User: The target is a phage tail assembly chaperone from Burkholderiales, possibly one domain of it. How does this minibinder sit on it?

Target: MAKLTLQPKPEFKGTVEIPSAGDGLVTIEVTFIHRTKTQLDEFIKTRTGVDDHVSFMDMVSGWDLKDKFNEDNVKLLLENYISAAQVTFQRYVALLVDGKAKN

Starting design: MSVYEEAIERLKRLREKQKDKPFLYEFYSSQISFLELIEKLEKEGRLTEETARKAREAAAEMLEVEEYDLESFGRLAEAFYRLIVALGSQ

The predicted pose of the binder on its target:
């Protein structure tokens, strides 16, 4: 029986490398929310006026940080790590569209 | 013209075609700003040889994108992510 199913898991794990002043790159593992091609296109087209923490939590449902995954801590992450929202978005799109980025 | 300047000009043209889609416009603007920073750092001798090589490769990949579609957007996203990682690792 083939391993591929037509209904992929609703979530998948991935790593994000976040630039950190003084520490180089900090890798975190996050749980991403799966989107189909049509859903991803709609997500990308509708980001105007949406705060970064809202977009982040629409892509990510959990992380491996010791801090609880919640709105306040997402806002804190994005406030303290200026690139975090953008690199997470880039990684998310890459993993969904281009299998090479999976590694 | 450097590969960075060529990539910046290409991204500016793609950005103008997406001016009715503000998120895409901002996405291209971020890439343009980062390429401008990378070129400045290379001219100042502040990039390692490894980072400069990776940066030029990413810029060249951006030059292969001539129009917007989801696949091209994903390719640009991967190239930009690699650039951020490369700079952060030096």
């Amino acid at each position: 029986m083939a391993k591929l199913t037509l209904q992929p898991k609703p979530e998948f794990k991935g790593t994000v490398e976040i630039p950190s002043a003084g520490d180089g790159l900090v890798t975190i593992e996050v749980t991403f929310i799966h989107r189909t091609k049509t859903q991803l296109d709609e997500f990308i087209k509708t980001r105007t006026g949406v705060d970064d923490h809202v977009s982040f939590m629409d892509m990510v449902s959990g992380w491996d940080l010791k801090d609880k995954f919640n709105e306040d801590n997402v806002k804190l992450l994005l406030e303290n790590y200026i690139s975090a929202a953008q690199v997470t978005f880039q990684r998310y799109v890459a993993l969904l569209v281009d299998g090479k980025a999976k590694n | 013209m450097s590969v960075y300047e060529e990539a910046i000009e290409r991204l500016k043209r793609l950005r103008e075609k997406q001016k009715d889609k503000p998120f895409l416009y901002e996405f291209y603007s971020s890439q343009i700003s980062f390429l401008e920073l990378i070129e400045k750092l290379e001219k100042e001798g502040r990039l390692t040889e490894e980072t400069a090589r990776k940066a030029r490769e990413a810029a060249a990949e951006m030059l292969e994108v001539e129009e917007y579609d989801l696949e091209s957007f994903g390719r640009l996203a991967e190239a930009f992510y690699r650039l951020i990682v490369a700079l952060g690792s030096q």

Reply: Through its second and fourth helices. Binder Phe23, Phe27 and Phe73 gather around target Phe89, while binder Ala77, Phe80 and Tyr81 line up against target Gln90. Every structure and binding outcome here is a prediction, with no measurement behind it.

User: Binder Ser30 grazes target Gln86, and Leu70 rests on target Lys37 and Val97. Is Ser30 to Leu with Leu70 to Val bad news for binding?

Reply: No, predicted binding rises, making this the running best. Leu30 packs against target Gln86 and Val87, while Val70 meets target Asp41. The added packing at 30 may explain the gain, though neither substitution is isolated.

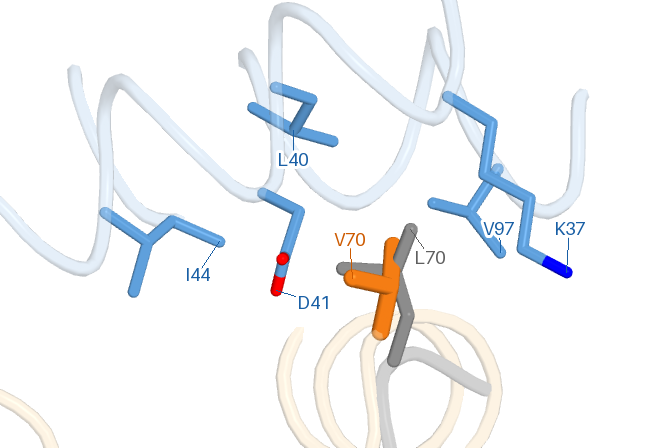
Leu70 to Val, old side chain gray and new orange, with target Lys37, Asp41 and Val97 in blue. Throughout, dashed lines are the polar contacts of just the one model drawn; some don't hold up in repeat predictions, and the text doesn't count them.

User: Binder Lys21 skims target Thr48, Val70 meets target Asp41, and Ser72 has no steady partner. How does Lys21 to Asn, Val70 to Leu and Ser72 to Gly rank?

Reply: Above the running best in predicted binding, so it takes over. Asn21 hydrogen-bonds from its loop to target Ile44's backbone, and Leu70 reaches target Lys37, Leu40 and Val97. Leucine's length probably suits that largely hydrophobic patch.

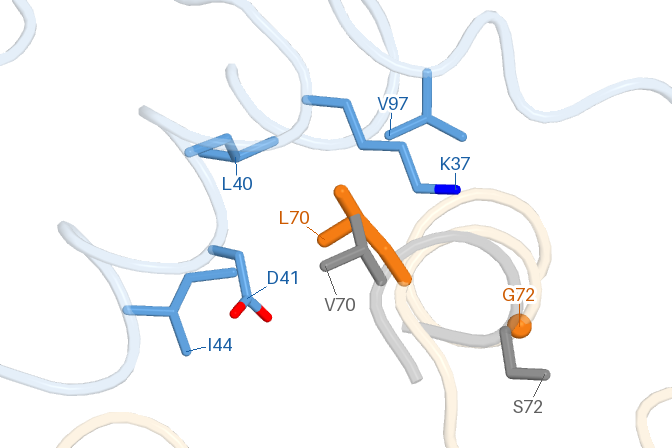
Val70 to Leu and Ser72 to Gly, with target Lys37, Leu40 and Val97.

User: Binder Glu78 brushes target Arg91 and Ala94, and Gly88 brushes target Leu25. Which way do Glu78 to Gly and Gly88 to Ala move binding?

Reply: Upward, as modelled, and both carry forward. Ala88 rests on target Leu25, and binder Arg82 gains a salt bridge to target Asp98. The extra methyl may help, as may removing an acid near that aspartate.

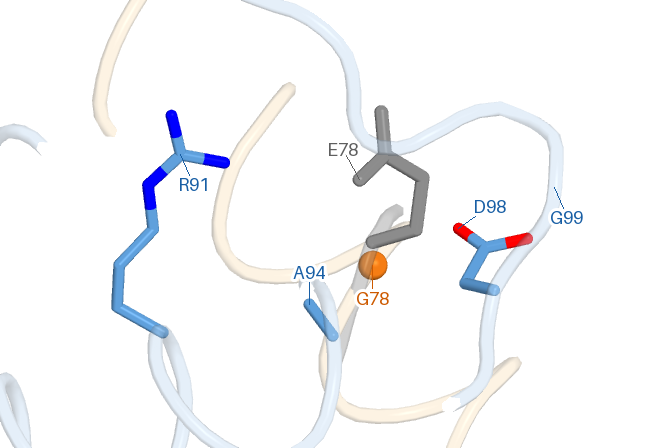
Glu78 to Gly, with target Arg91, Ala94 and Asp98.

User: Binder Glu26 contacts target Gln86, Ala77 target Gln90, Val93 and Ala94, and Ile84 target Glu17 and Leu25. True or false: Glu26 to Asn, Ala77 to Leu and Ile84 to Trp change binding very little.

Reply: False; predicted binding deteriorates sharply. Asn26 and Trp84 make only glancing contact, and binder Leu24 and Phe27 lose target Phe89. The bulkier side chains may prop the helices apart.

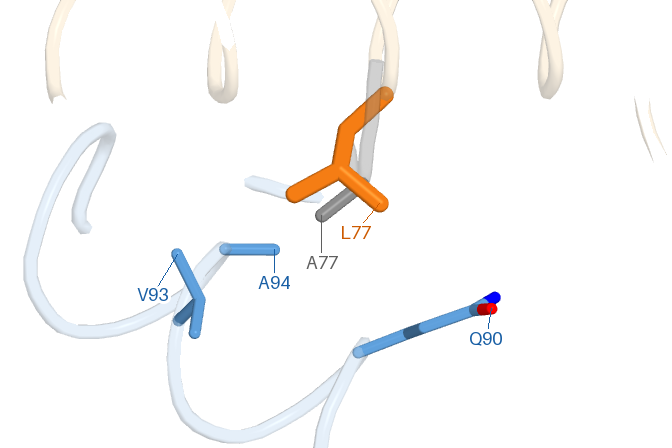
Ala77 to Leu, with target Gln90, Val93 and Ala94.

User: Binder Phe73 nestles among target Ile44, Phe89 and Val93, and Tyr81 hydrogen-bonds to target Arg91. Do Phe73 to His and Tyr81 to Gln hurt?

Reply: Yes, predicted binding suffers. His73 only grazes target Val93, and Gln81 touches target Arg91 without the hydrogen bond. Histidine is probably too polar for that hydrophobic cluster.

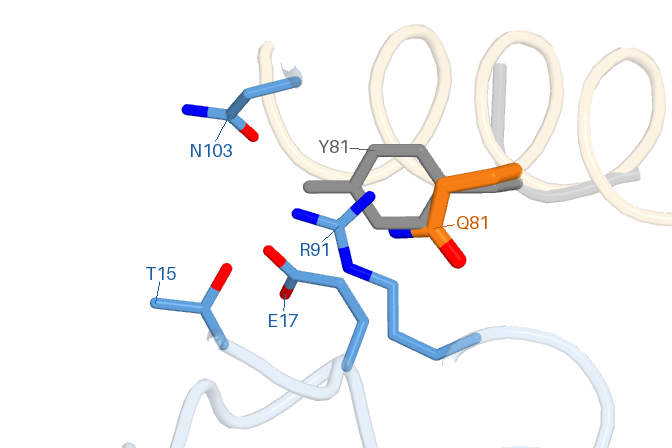
Tyr81 to Gln, with target Glu17 and Arg91.

User: Binder Glu61 forms a salt bridge with target Lys100, and Phe73 fills that cluster. Where does Glu61 to Leu with Phe73 to Tyr rank?

Reply: Far below the running best in computed binding. Leu61 has no steady partner, and Tyr73 merely brushes target Ile44 and Val93. Burying a hydroxyl there is likely costly, and the lost salt bridge may contribute.

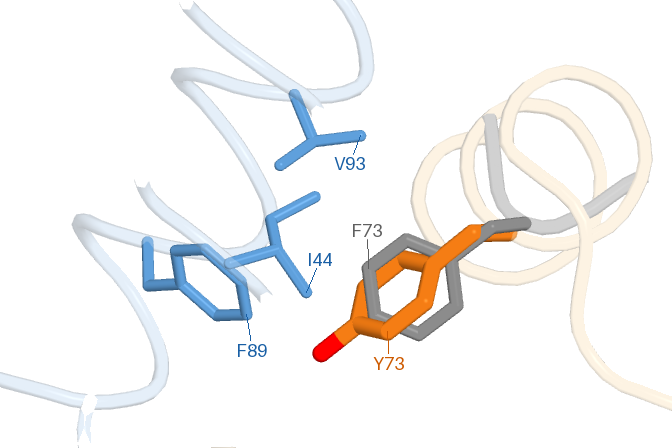
Phe73 to Tyr, with target Ile44, Phe89 and Val93.

User: Binder Phe27 lies on target Phe89 and Gln90, while Arg82 engages target Asp98 and Lys100. In what direction, if any, do Phe27 to Met and Arg82 to Asn move binding?

Reply: Predicted binding stays about level, and the running best stands. Met27 keeps the ring's contacts, suggesting another hydrophobic side chain can serve. Asn82 loses the arginine's contacts, so those seem dispensable here.

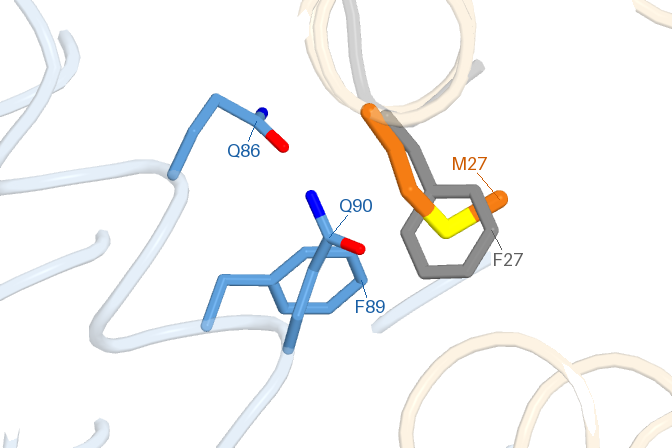
Phe27 to Met, with target Gln86, Phe89 and Gln90.

User: Binder Glu26 touches target Gln86, while Ala77 and Phe80 both meet target Gln90. True or false: Glu26 to Gln, Ala77 to Tyr and Phe80 to Thr make little difference.

Reply: False; expected binding falls steeply. No reliable placement emerges, so contacts cannot explain it. Tyrosine may simply not fit where alanine sits.

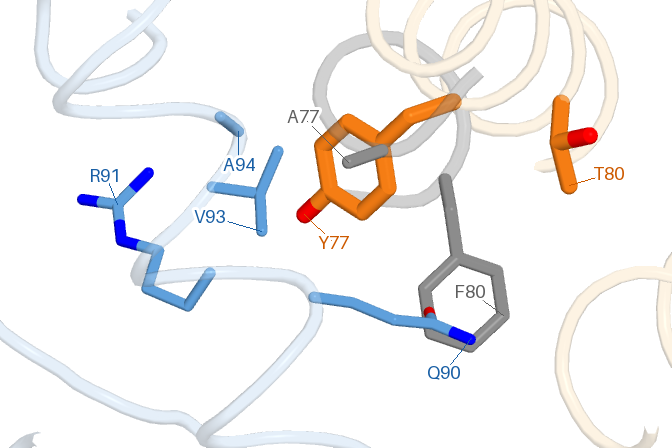
Ala77 to Tyr and Phe80 to Thr, with target Gln90, Val93 and Ala94.

User: Binder Phe23 leans on target Arg47, Ser55 and Phe89, and Phe80 on target Gln90. Are Phe23 to Tyr and Phe80 to Trp bad news?

Reply: Yes, modelled binding suffers greatly. Tyr23 keeps the same partners and Trp80 adds target Val87, though binder Phe34 loses target Pro19. These contacts do not account for so large a drop.

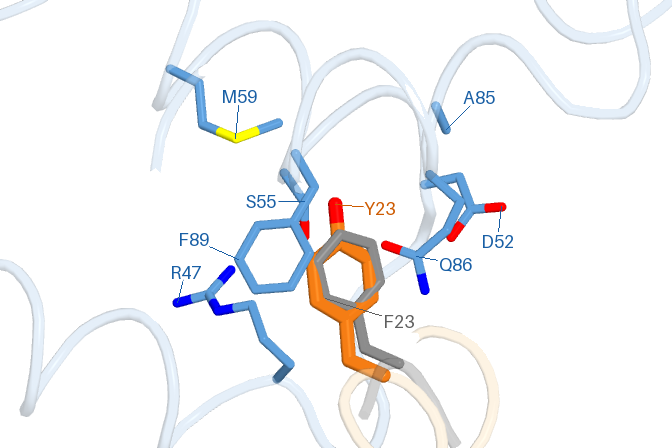
Phe23 to Tyr, with target Arg47, Ser55 and Phe89.

User: Binder Glu61 pairs with target Lys100, Tyr81 with target Arg91, and Arg82 with target Asp98. How does Glu61 to Leu, Tyr81 to Lys and Arg82 to Phe rank?

Reply: Far below the running best, by prediction. Leu61 and Phe82 find no lasting contact. Lys81 forms a salt bridge with target Glu17 but sits near target Arg91, so repulsion may compound the lost pairings.

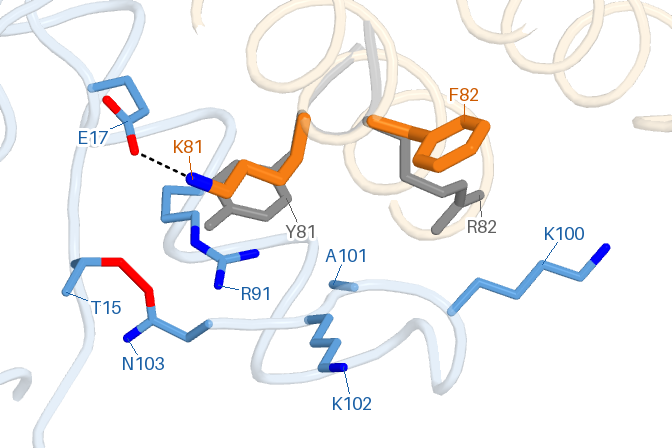
Tyr81 to Lys and Arg82 to Phe, with target Glu17, Arg91 and Lys100.

User: Binder Gly78 skims target Ala94 and Asp98, and Phe80 meets target Gln90. Which way do Gly78 to Gln and Phe80 to Tyr send binding?

Reply: Steeply downward, as predicted. Gln78 hydrogen-bonds to target Ala94's backbone and Tyr80 keeps target Gln90, but binder Phe34 and Glu61 lose target Pro19 and Lys100, respectively. Added bulk may disturb the wider fit.

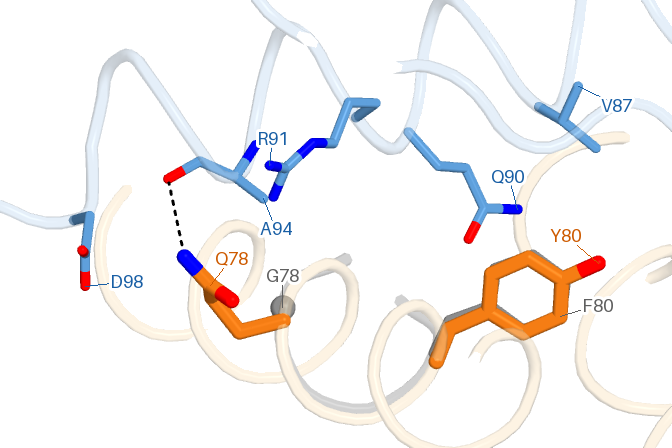
Gly78 to Gln and Phe80 to Tyr, with target Gln90, Ala94 and Asp98.

User: Binder Gln31 hydrogen-bonds to target Gln90, while Tyr81 and Arg82 hold target Arg91 and Asp98. True or false: Gln31 to Ser, Tyr81 to Trp and Arg82 to Tyr hardly matter.

Reply: False; computed binding deteriorates badly. Ser31 only grazes target Gln90, Trp81 meets target Arg91 without a hydrogen bond, and Tyr82 lacks a steady partner. Losing several polar links together is a plausible cause.

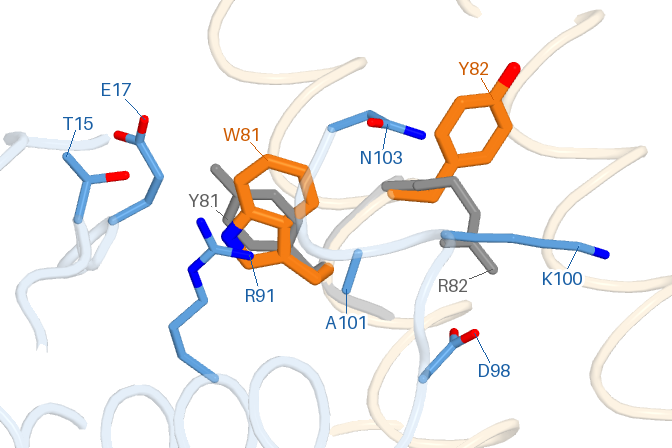
Tyr81 to Trp and Arg82 to Tyr, with target Arg91, Asp98 and Lys100.

User: Binder Glu71 lightly touches target Val97, as Gly78 does target Ala94 and Asp98. Do Glu71 to His and Gly78 to Phe harm binding?

Reply: Yes, predicted binding weakens. Phe78 reaches target Ala101, but binder Glu61 and Arg82 lose their salt bridges. The ring may crowd this stretch of the target.

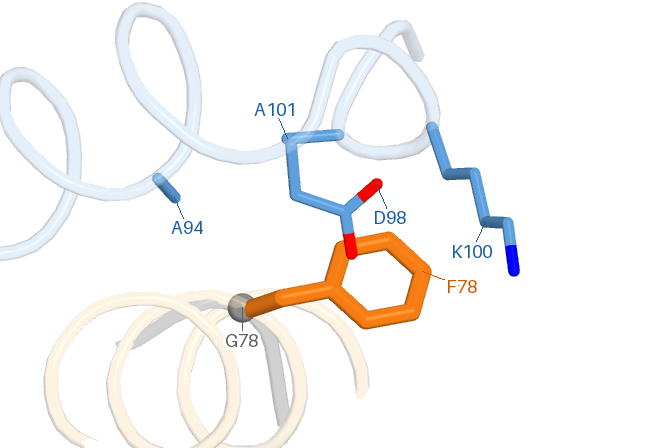
Gly78 to Phe, with target Ala94, Asp98 and Ala101.

User: Binder Gln31 and Phe80 contact target Gln90, and Ile84 covers target Glu17 and Leu25. Where does Gln31 to Ala, Phe80 to Met and Ile84 to Thr rank?

Reply: Above the running best in predicted binding, and it takes over. Ala31 lets go, Met80 keeps target Gln90, and Thr84 meets target Val87. The binder shifts, bringing its Asn21 and Pro22 onto target Thr48. Smaller side chains may permit this reseating, but none earns the credit alone.

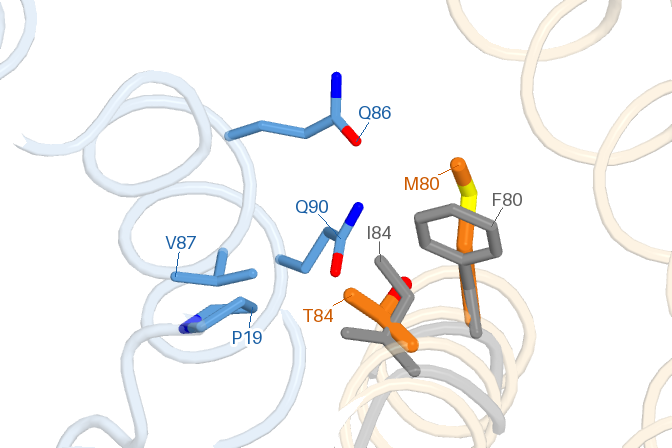
Ile84 to Thr and Phe80 to Met, the old binder overlaid on the new pose, with target Val87 and Gln90.

User: Binder Leu70 and Glu71 share target Val97, and Phe73 contacts target Ile44, Phe89 and Val93. True or false: Leu70 to Arg, Glu71 to Ala and Phe73 to Pro change little.

Reply: False; predicted binding drops severely, leaving no dependable pose. Arginine probably brings charge into a hydrophobic patch, while proline removes the ring and may distort the helix.

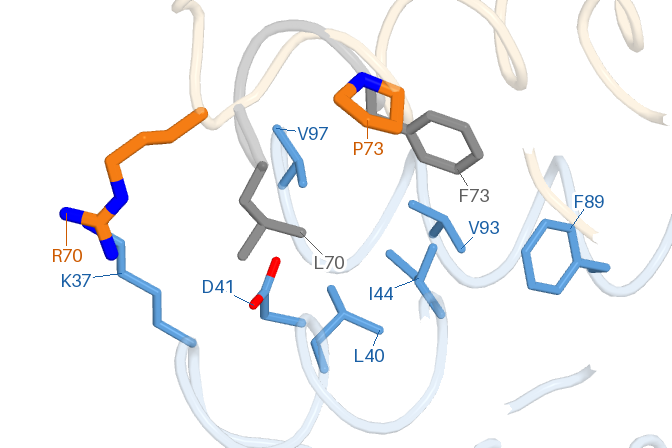
Leu70 to Arg and Phe73 to Pro, overlaid on the earlier pose, with target Leu40, Ile44, Phe89 and Val97.

User: Binder Glu26 and Glu64 have no steady target contact. Which way, if any, do Glu26 to Ser and Glu64 to Lys move binding?

Reply: Expected binding stays roughly put, so the running best remains. Neither new side chain engages the target, which likely explains it.

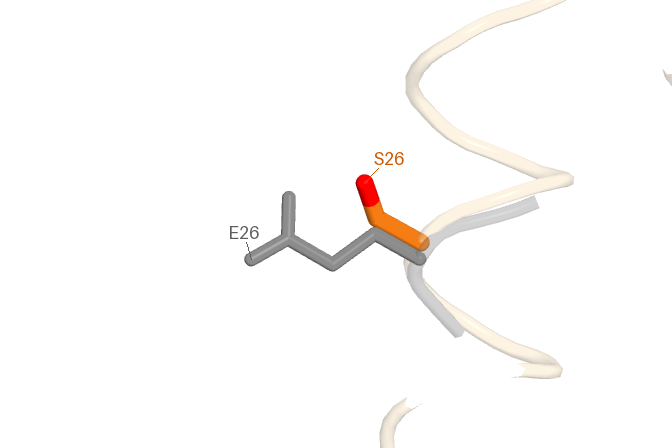
Glu26 to Ser, with no target residue near enough to draw.

User: Which design is best overall?

Reply: The variant that introduces Ala31, Met80 and Thr84, while retaining Asn21, Leu30, Gly72, Gly78 and Ala88. Its predicted binding is far better than the start's, with a confidently modelled interface.

Final design: MSVYEEAIERLKRLREKQKDNPFLYEFYSLAISFLELIEKLEKEGRLTEETARKAREAAAEMLEVEEYDLEGFGRLAGAMYRLTVALASQ

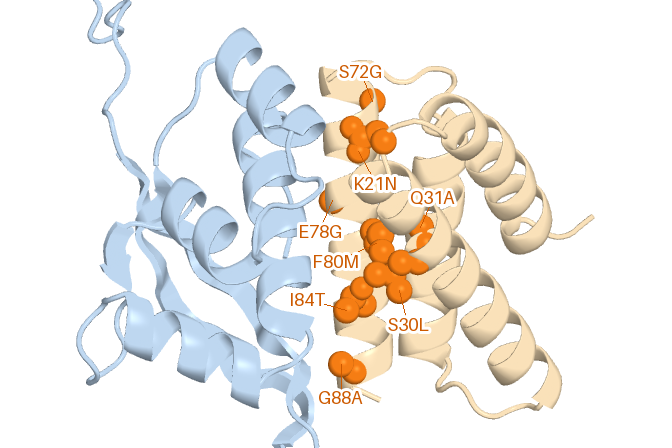
The final complex, target pale blue and binder pale orange, with side chains differing from the start as orange spheres.

User: What does this target want from a binder?

Reply: The predictions favor hydrophobic cover for target Leu40, Ile44, Phe89, Val93 and Val97, supplied by binder Phe23, Leu24, Leu70, Phe73 and Phe or Met at 27. Around that core, binder Asn21 hydrogen-bonds to target Lys45's backbone and Thr48, Leu30 meets target Gln86, and Val85 and Ala88 cover target Leu25. Binder Tyr81 combines packing on target Arg91 with a hydrogen bond to target Glu17's backbone.

They also favor small residues at binder 77 and 78, and modest ones at 80 and 84. They disfavor added bulk there, polar groups or proline at 73, and replacing Tyr81. Since substitutions come in groups, each of these preferences remains an inference.